Substitutions in an antibody Fv directed at phosphopantetheine adenylyltransferase

Target, phosphopantetheine adenylyltransferase from Buchnera aphidicola subsp. Acyrthosiphon pisum: MNKTAIYPGTFDPITYGHLDIITRATKIFDSITIAISNNFTKKPIFNLKERIELTRKVTLHLKNVKKILGFNDLLANLAKKEKANILIRGVRTIFDFDYEIKLAAINKQIYPDLDSIFLLSSKEVSFISSSFVKEIAKYKGDIKPYLPKEAHSALLRKLNNDSIK

Starting Fv, with heavy (HC) and light (LC) chains each numbered sequentially: VH: EVQLQQSGPELVQPGASVKISCKTSGYDLEDSIYHWVKQSHGKSLEWIGGIRADKGTASYKQSFKDKATLTVDKSSSTAYMELNSLTSEDSAVYYCATNVLMYWGQGTLVTVSA VL: DILLTQSPAILSVSPGERVSFSCRASQSVSTYFHWFQQRINGSPRLLIEYMYFSASGIPSRFSGSGSGTDFTLTINSVESEDIADYYCQQSYSKTLTFGSGTKLEIK

Structure prediction before any mutation:
Amino acid sequence: MNKTAIYPGTFDPITYGHLDIITRATKIFDSITIAISNNFTKKPIFNLKERIELTRKVTLHLKNVKKILGFNDLLANLAKKEKANILIRGVRTIFDFDYEIKLAAINKQIYPDLDSIFLLSSKEVSFISSSFVKEIAKYKGDIKPYLPKEAHSALLRKLNNDSIK
Amino acid sequence: EVQLQQSGPELVQPGASVKISCKTSGYDLEDSIYHWVKQSHGKSLEWIGGIRADKGTASYKQSFKDKATLTVDKSSSTAYMELNSLTSEDSAVYYCATNVLMYWGQGTLVTVSA
Amino acid sequence: DILLTQSPAILSVSPGERVSFSCRASQSVSTYFHWFQQRINGSPRLLIEYMYFSASGIPSRFSGSGSGTDFTLTINSVESEDIADYYCQQSYSKTLTFGSGTKLEIK
């Protein structure tokens, strides 16, 4: 199958949950663009440049990941600009799906040639979110099971740099 | 390439003060802490304190609170440590380090002569 | 302050041998534990960060392991360039502390 797909998210930082979805997507699509949101409604722990670089390092072994970029726009507008027809969305549970169905309908209105494809996380990583991992790390818990090496070290160094108020 | 360049060796009299500089290049310091570490001859490493590059807020090991003063000049990417009321026990090599001790300066030898 | 106790003070080994350095913390430091190398006249060099992970550019012969209070640095096959002092360090508390060091000698 020779289709280009976009996988959007915040990636603050990239987790094994994200990697699971990306890896599954590489088995379906020949070209994957990872699109990193630069929105201002929630202050991320990593700036956009840091999130792009971490994601690049963590996905370097995945040849189908062709592009990693930042965006601050509607997903449908990004997909149109990138000439992509597929949005990949990760769904951890069925309860996430209600929001995702509504978003997919809106995106389709803006860009009629765009379809959303939903991938379920595997059971082993379905509970992993960046927010969950940051919480464990704030209490100095072991985050090795949840983050790739590069993201693991970067998160702990970032949190330590905030140790002096 | 990240580099921390420290000021050169100091030979000073007891009771004097010395100010050591640590200039960083090749690294974005916006959220980083400069750490300072003392190493007396033949002895282990001892953490003195750290200073937040963006805010200039410092934290010190209790034993160094009256000995060391940390400052930072964000515009020049340079951290400073001033040591006051020097005694022979202050003779040591002093290191700066950043990114949770990932990058280290070359060290500054301070010798307090009688 | 969290005390780090390194043992032994000196390790003397032949080239190609496997060597292990021990460090014990006075309380749990979770995975906030690191190893440094310092060659004669050199600055400390980060070897292993957060108990498990080799720093950038560190040869694969170096590895770290441990539990929250007992930590081990291992060199699988010692080379002459490994002659140095080795220090453990914790970043669990706001006050960073180092072990007293273990000197590695090659014979």

Nothing was assayed; all structures and effects on binding are model predictions.

(1) The starting design, the first template, receives HC R to Q at position 52, T to I at 57 and S to T at 59, and LC K to D at 94. HC R52 salt-bridges target D162 and hydrogen-bonds to the backbone of N161 and I164. All three HC residues lie against target I164, while LC K94 grazes S163. This variant is predicted to be a far weaker binder than the template. It has no reliable pose, so the loss cannot be traced to particular contacts.

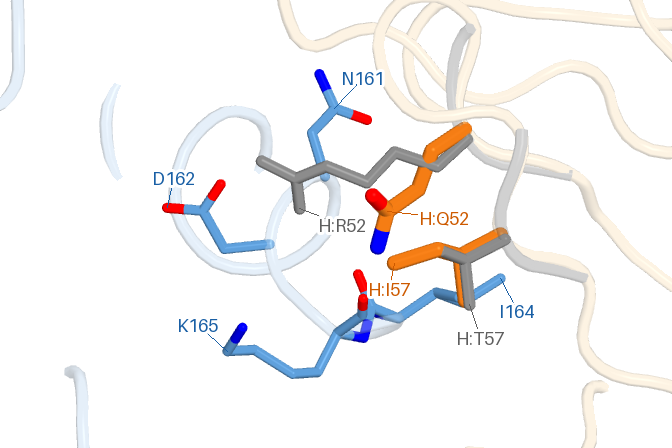
HC R to Q at 52 and T to I at 57, overlaid on the template's pose near target N161, D162, I164 and K165, with old side chains gray, new ones orange and target residues blue. Dashes in these pictures mark polar contacts in a single prediction; the text goes by what most predictions agree on, which may be fewer bonds.

(2) HC I to V at position 33 is paired with LC Y to N at 92. HC I33 rests on target N161 and I164; LC Y92 lies against target K140 and hydrogen-bonds to it through the backbone. The pair strengthens predicted binding, and this mutant becomes the template. HC V33 keeps the same partners, LC N92 adds a hydrogen bond to K140, and LC Y50 gains one to target N160, although HC N99 and LC S30 lose theirs. A small amide may suit the lysine better than a ring does, but neither substitution is tested alone.

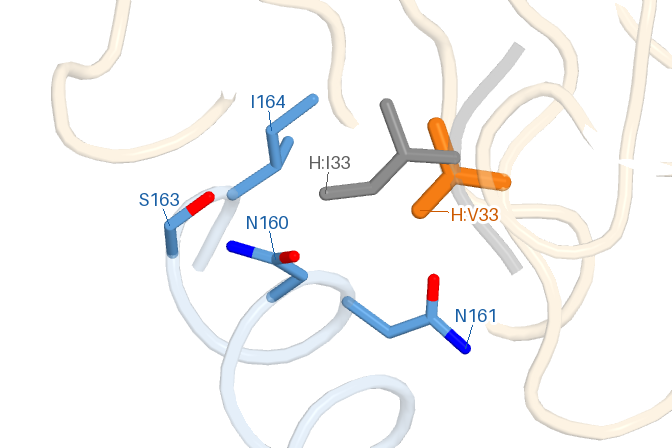
HC I to V at 33, with target N160, N161, S163 and I164.

(3) In CDR-L1, LC T changes to F at position 31 and Y to W at 32. LC T31 only brushes target L156, whereas LC Y32 sits against K140, L156 and N160. Our model suggests that these substitutions hinder recognition of the target. LC F31 reaches target K140, G141, D142 and L156, and LC W32 trades K140 for L159. LC Y50 stops packing against target N160, so the larger rings may disturb their neighbour.

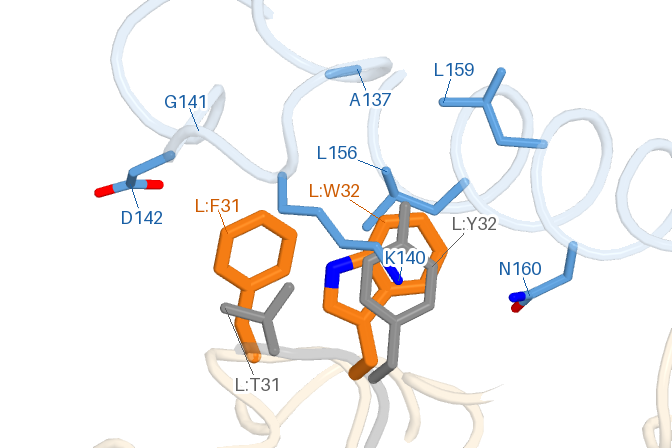
LC T to F at 31 and Y to W at 32, with target K140, D142, L156, L159 and N160.

(4) This mutant carries HC S to L at position 32 and S to K at 59, with LC Y to I at 52 and S to I at 91. HC S59 contacts target I164, and LC S91 hydrogen-bonds to N160; HC S32 and LC Y52 merely skim N161 and K144, respectively. The binder bearing these substitutions is expected to engage the target far less tightly than the template does. No dependable pose emerges. Isoleucine lacks the hydroxyl of LC S91, which is one possible cause.

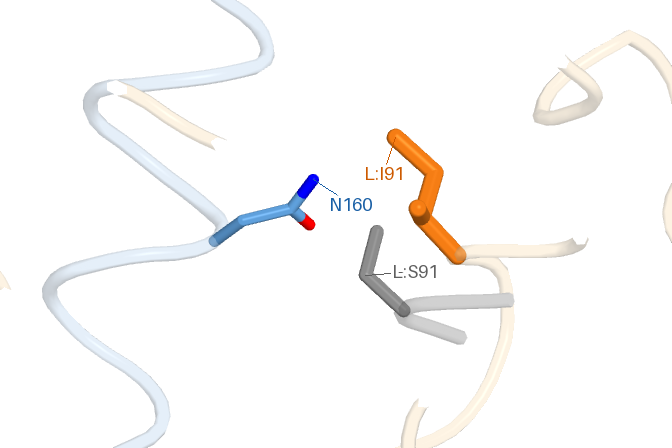
LC S to I at 91, with target N160.

(5) HC V to L at position 33 accompanies LC Y to V at 50. HC V33 contacts target N161 and I164, while LC Y50 spans L156, R157 and N160 and hydrogen-bonds to the last. This variant is a much weaker binder than the template in the prediction. Its placement on the target is uncertain. Valine has neither the reach nor the hydroxyl of tyrosine, though the HC leucine may also contribute.

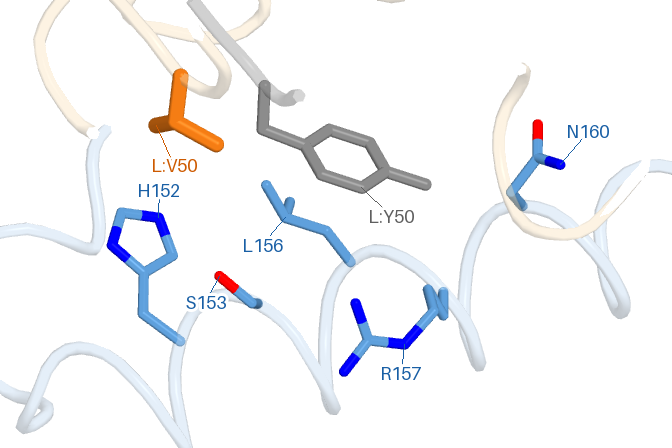
LC Y to V at 50, with target L156, R157 and N160.

(6) LC Y to F at position 50 and S to I at 91 replace residues that each hydrogen-bond to target N160. Together they weaken modelled binding. LC F50 still covers target L156, R157 and N160, and LC I91 touches N160, but their hydrogen bonds are gone. The target's amide probably needs polar partners here, which nonpolar contact does not replace.

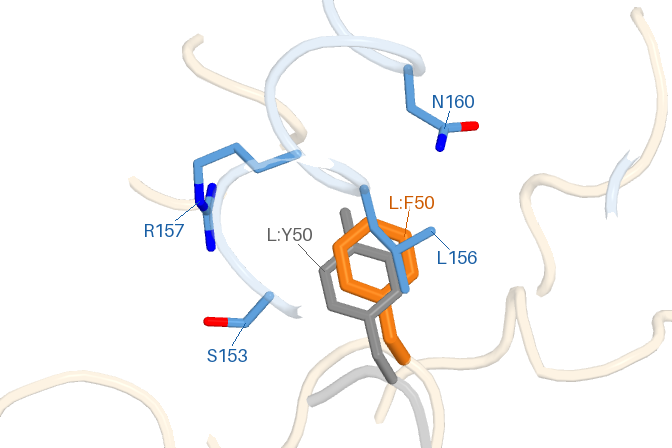
LC Y to F at 50, with target S153, L156, R157 and N160.

(7) HC R to D at position 52 is combined with LC K to L at 94. HC R52 interacts with target N161, D162, I164 and K165; LC K94 hardly reaches S163. Our model suggests that the pair has little effect on recognition, and the template stays. HC D52 gives up the arginine's salt bridge and hydrogen bonds and only grazes target K165, while LC L94 settles against I164. The new hydrophobic contact may offset the losses, or the arginine may matter less than its contacts imply.

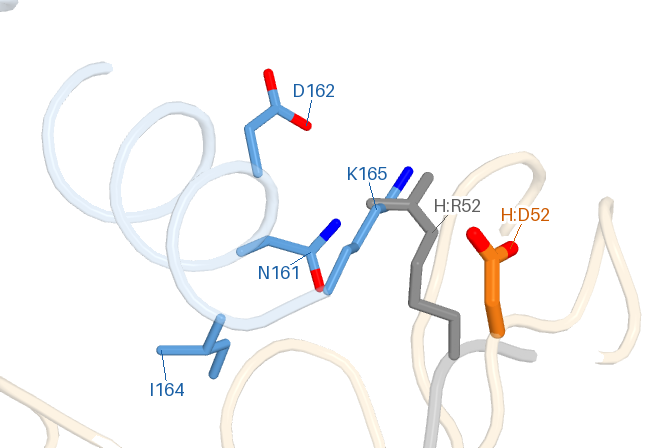
HC R to D at 52, with target N161, D162, I164 and K165.

(8) The substitutions are HC N to G at position 99 and LC F to L at 53, K to L at 94 and L to W at 96. LC F53 lies on target K149, H152 and S153. HC N99 and LC K94 brush R157 and S163, respectively, and LC L96 has no persistent partner. This binder is predicted to engage the target more tightly than the template does, and replaces it. LC L94 and HC H35 now meet target I164, and LC E49 hydrogen-bonds to S153. LC L53 retains only H152, HC G99 and LC W96 touch the target lightly, and HC R52 loses its salt bridge. Better enclosure of the nonpolar I164 is a plausible reason, though no substitution is isolated.

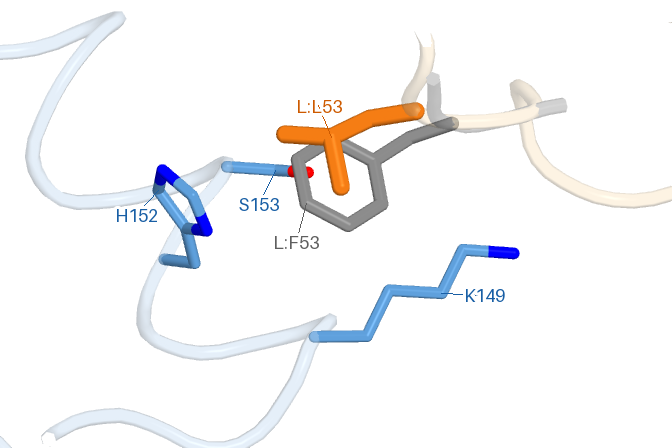
LC F to L at 53, with target K149, H152 and S153.

(9) HC T changes to S at position 57 and M to A at 102. HC T57 hydrogen-bonds to the backbone of target K165, and HC M102 leans on R157. This variant is about equal to the template in predicted binding and is not kept. HC S57 preserves the bond, presumably through its hydroxyl. HC A102 scarcely reaches R157, suggesting that the methionine contact is dispensable.

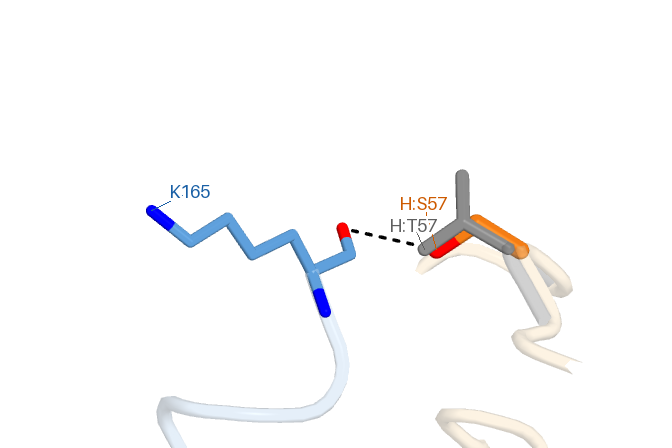
HC T to S at 57, with target K165.

(10) HC S to W at position 59 joins LC S to E at 30, E to Y at 49 and N to E at 92. HC S59 contacts target I164, and framework residue LC E49 salt-bridges R157 and hydrogen-bonds to S153. LC N92 hydrogen-bonds to target K140, which LC S30 grazes. The set greatly weakens computed binding. The model cannot place this mutant with confidence. Removing the counter-charge to R157 or crowding I164 could each be responsible.

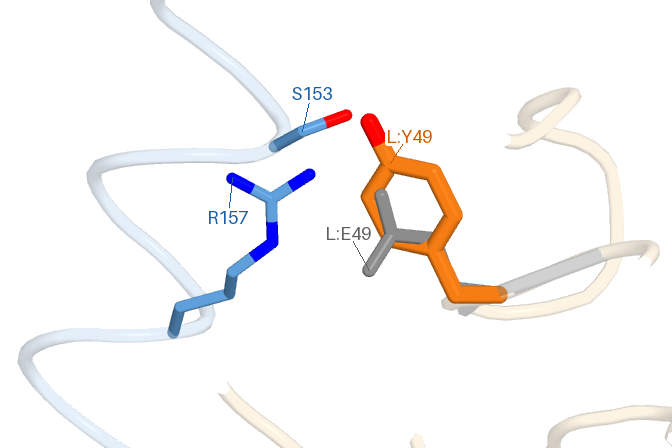
LC E to Y at 49, overlaid on the template's pose near target S153 and R157.

(11) HC V to G at position 100 is made with LC S to K at 30. HC V100, in CDR-H3, rests against target R157; LC S30 just reaches K140. Our model suggests that these changes hinder recognition. HC G100 leaves R157 and only skims target N161, and LC K30 lies against K140. Lost packing and the pairing of two positive charges may both count against this mutant.

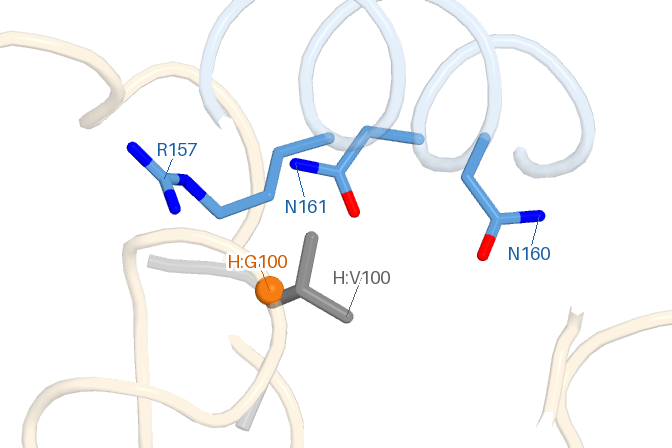
HC V to G at 100, with target R157, N160 and N161.

(12) This mutant has HC L to F at position 29, R to K at 52 and V to Y at 100, plus LC L to Y at 53. In that order, the original residues contact target E50; N161, I164 and K165; R157; and H152. The resulting binder is expected to engage the target less tightly than the template does. HC F29 leaves E50, HC K52 loses the bond to N161, and the salt bridge from HC D31 to target K158 disappears. HC Y100 adds contact with target N160 and LC Y53 hydrogen-bonds to H152, apparently without compensating.

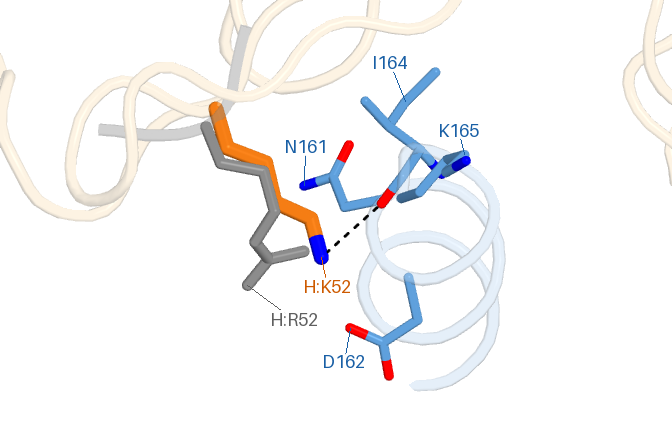
HC R to K at 52, with target N161, D162, I164 and K165.

(13) HC V to I at position 33 and V to Y at 100 come with LC S to Q at 30 and S to W at 54. HC V33 contacts target N161 and I164, and HC V100 contacts R157. LC S30 brushes target K140, and LC S54 has a backbone hydrogen bond to K149. This variant is predicted to be a far weaker binder than the template. Yet those contacts persist, HC Y100 adds a hydrogen bond to target N160, and only the packing of HC M102 on R157 is lost. The contacts do not explain so large a drop.

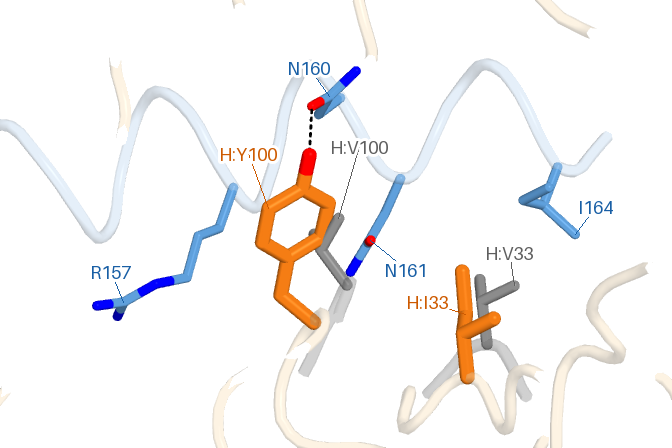
HC V to Y at 100 and V to I at 33, with target R157, N160, N161 and I164.

(14) The substitutions are HC D to S at position 31 and I to P at 51, and LC S to H at 54 and L to I at 94. HC D31 salt-bridges target K158 while lying near the like-charged E50, and LC S54 bonds to K149 through the backbone. LC L94 sits against target I164, which HC I51 grazes. The combination sharply weakens predicted binding. LC H54 keeps its bond, but HC S31 and P51 make no lasting contact. LC I94 and HC V33, H35 and R52 no longer pack against I164, although LC W96 now does. The lost salt bridge and a looser pocket are likely contributors.

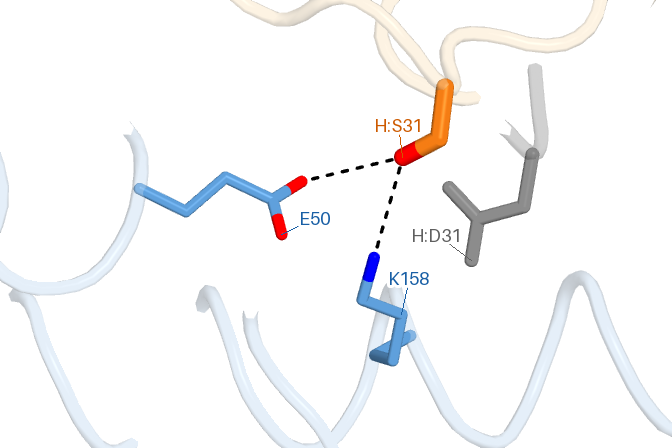
HC D to S at 31, with target E50 and K158.

(15) HC T to S at position 57 is paired with LC A to L at 55. HC T57 bonds to the backbone of target K165, and LC A55 has no regular partner. Our model suggests that recognition is essentially unaffected, so the template is retained. Serine again keeps the bond, implying that threonine's methyl group is unnecessary, and LC L55 only skims target R157.

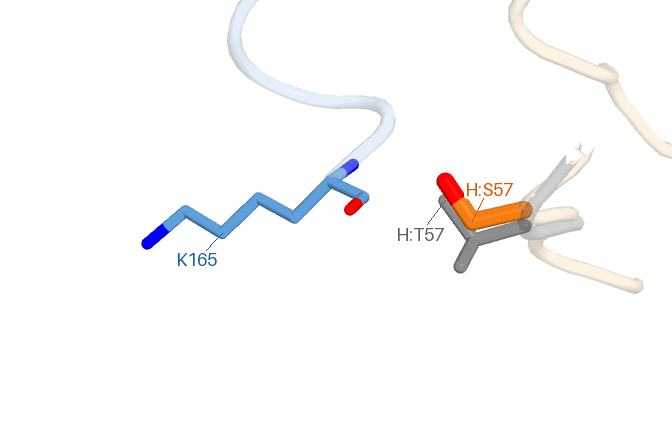
HC T to S at 57, with target K165.

(16) HC K to S at position 55 accompanies LC Y to G at 32, S to G at 54 and N to Y at 92. HC K55 grazes target K165, and LC Y32 lies on K140 and N160. LC S54 and N92 hydrogen-bond to target K149 and K140, respectively. This binder engages the target far less tightly than the template in the model. HC S55 and LC G32 lose contact, LC G54 loses its bond, and LC Y92 lies against K140, bonding only through the backbone. LC S91 also loses its backbone bond to target N160, suggesting that removing the ring at LC 32 unsettles this patch.

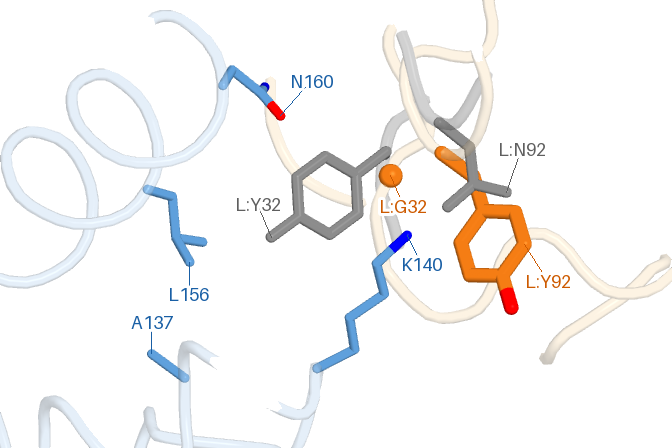
LC Y to G at 32 and N to Y at 92, with target K140, L156 and N160.

(17) HC G changes to L at position 50 and LC L to F at 53. HC G50 lightly touches target I164, and LC L53 rests on H152. This variant is a weaker binder than the template, as modelled. HC L50 packs against I164 and LC F53 spreads over target K149, H152 and S153, but HC H35 loses I164 and HC D31 loses its salt bridge to K158. The added bulk may shift the binder off its existing contacts.

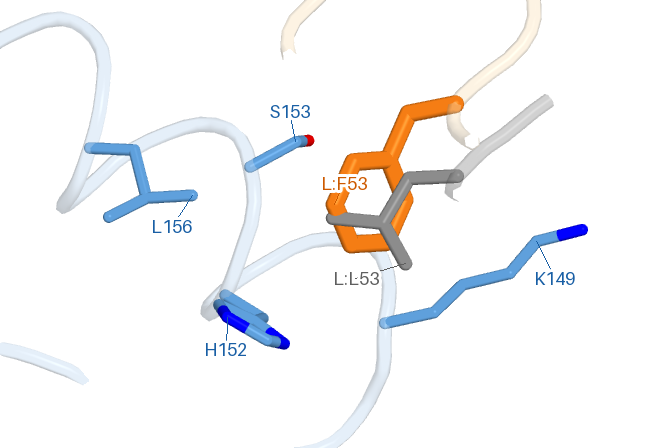
LC L to F at 53, with target K149, H152, S153 and L156.

The best design is mutant 8, predicted to bind far more strongly than the starting Fv, with a confidently modelled interface. It carries HC I to V at position 33 and N to G at 99, and LC F to L at 53, Y to N at 92, K to L at 94 and L to W at 96.

Final sequence: VH: EVQLQQSGPELVQPGASVKISCKTSGYDLEDSVYHWVKQSHGKSLEWIGGIRADKGTASYKQSFKDKATLTVDKSSSTAYMELNSLTSEDSAVYYCATGVLMYWGQGTLVTVSA VL: DILLTQSPAILSVSPGERVSFSCRASQSVSTYFHWFQQRINGSPRLLIEYMYLSASGIPSRFSGSGSGTDFTLTINSVESEDIADYYCQQSNSLTWTFGSGTKLEIK

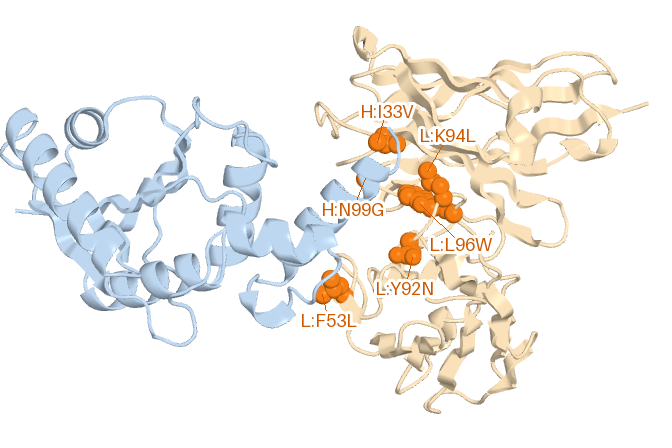
The final complex, with the target pale blue, the binder pale orange and side chains that differ from the start as orange spheres.

The predictions favor a binder that grips the target's C-terminal helix and tail, though most positions were tested only in combination. Target I164 suits a largely nonpolar pocket formed by HC V33, H35, W47, R52 and S59 with LC L94. Target N160 prefers hydrogen-bonding partners at LC Y50 and S91, with the ring of LC Y32 alongside. Acidic residues at LC 49 and HC 31 complement target R157 and K158, and valine at HC 100 packs against R157. The best design also places a small amide at LC 92 for target K140 and leucine at LC 53 for H152. HC 57 accepts either threonine or serine, HC 102 tolerates alanine, and HC R52 can be lost when leucine is gained at LC 94.

The predictions disfavor removing the hydroxyls around target N160 or the acids facing R157 and K158. They also weigh against glycine or tryptophan at LC 32, glycine or tyrosine at HC 100, rings at LC 53, and larger residues at HC 33, 50 or 59. Added bulk often makes new contacts on this target without improving predicted binding.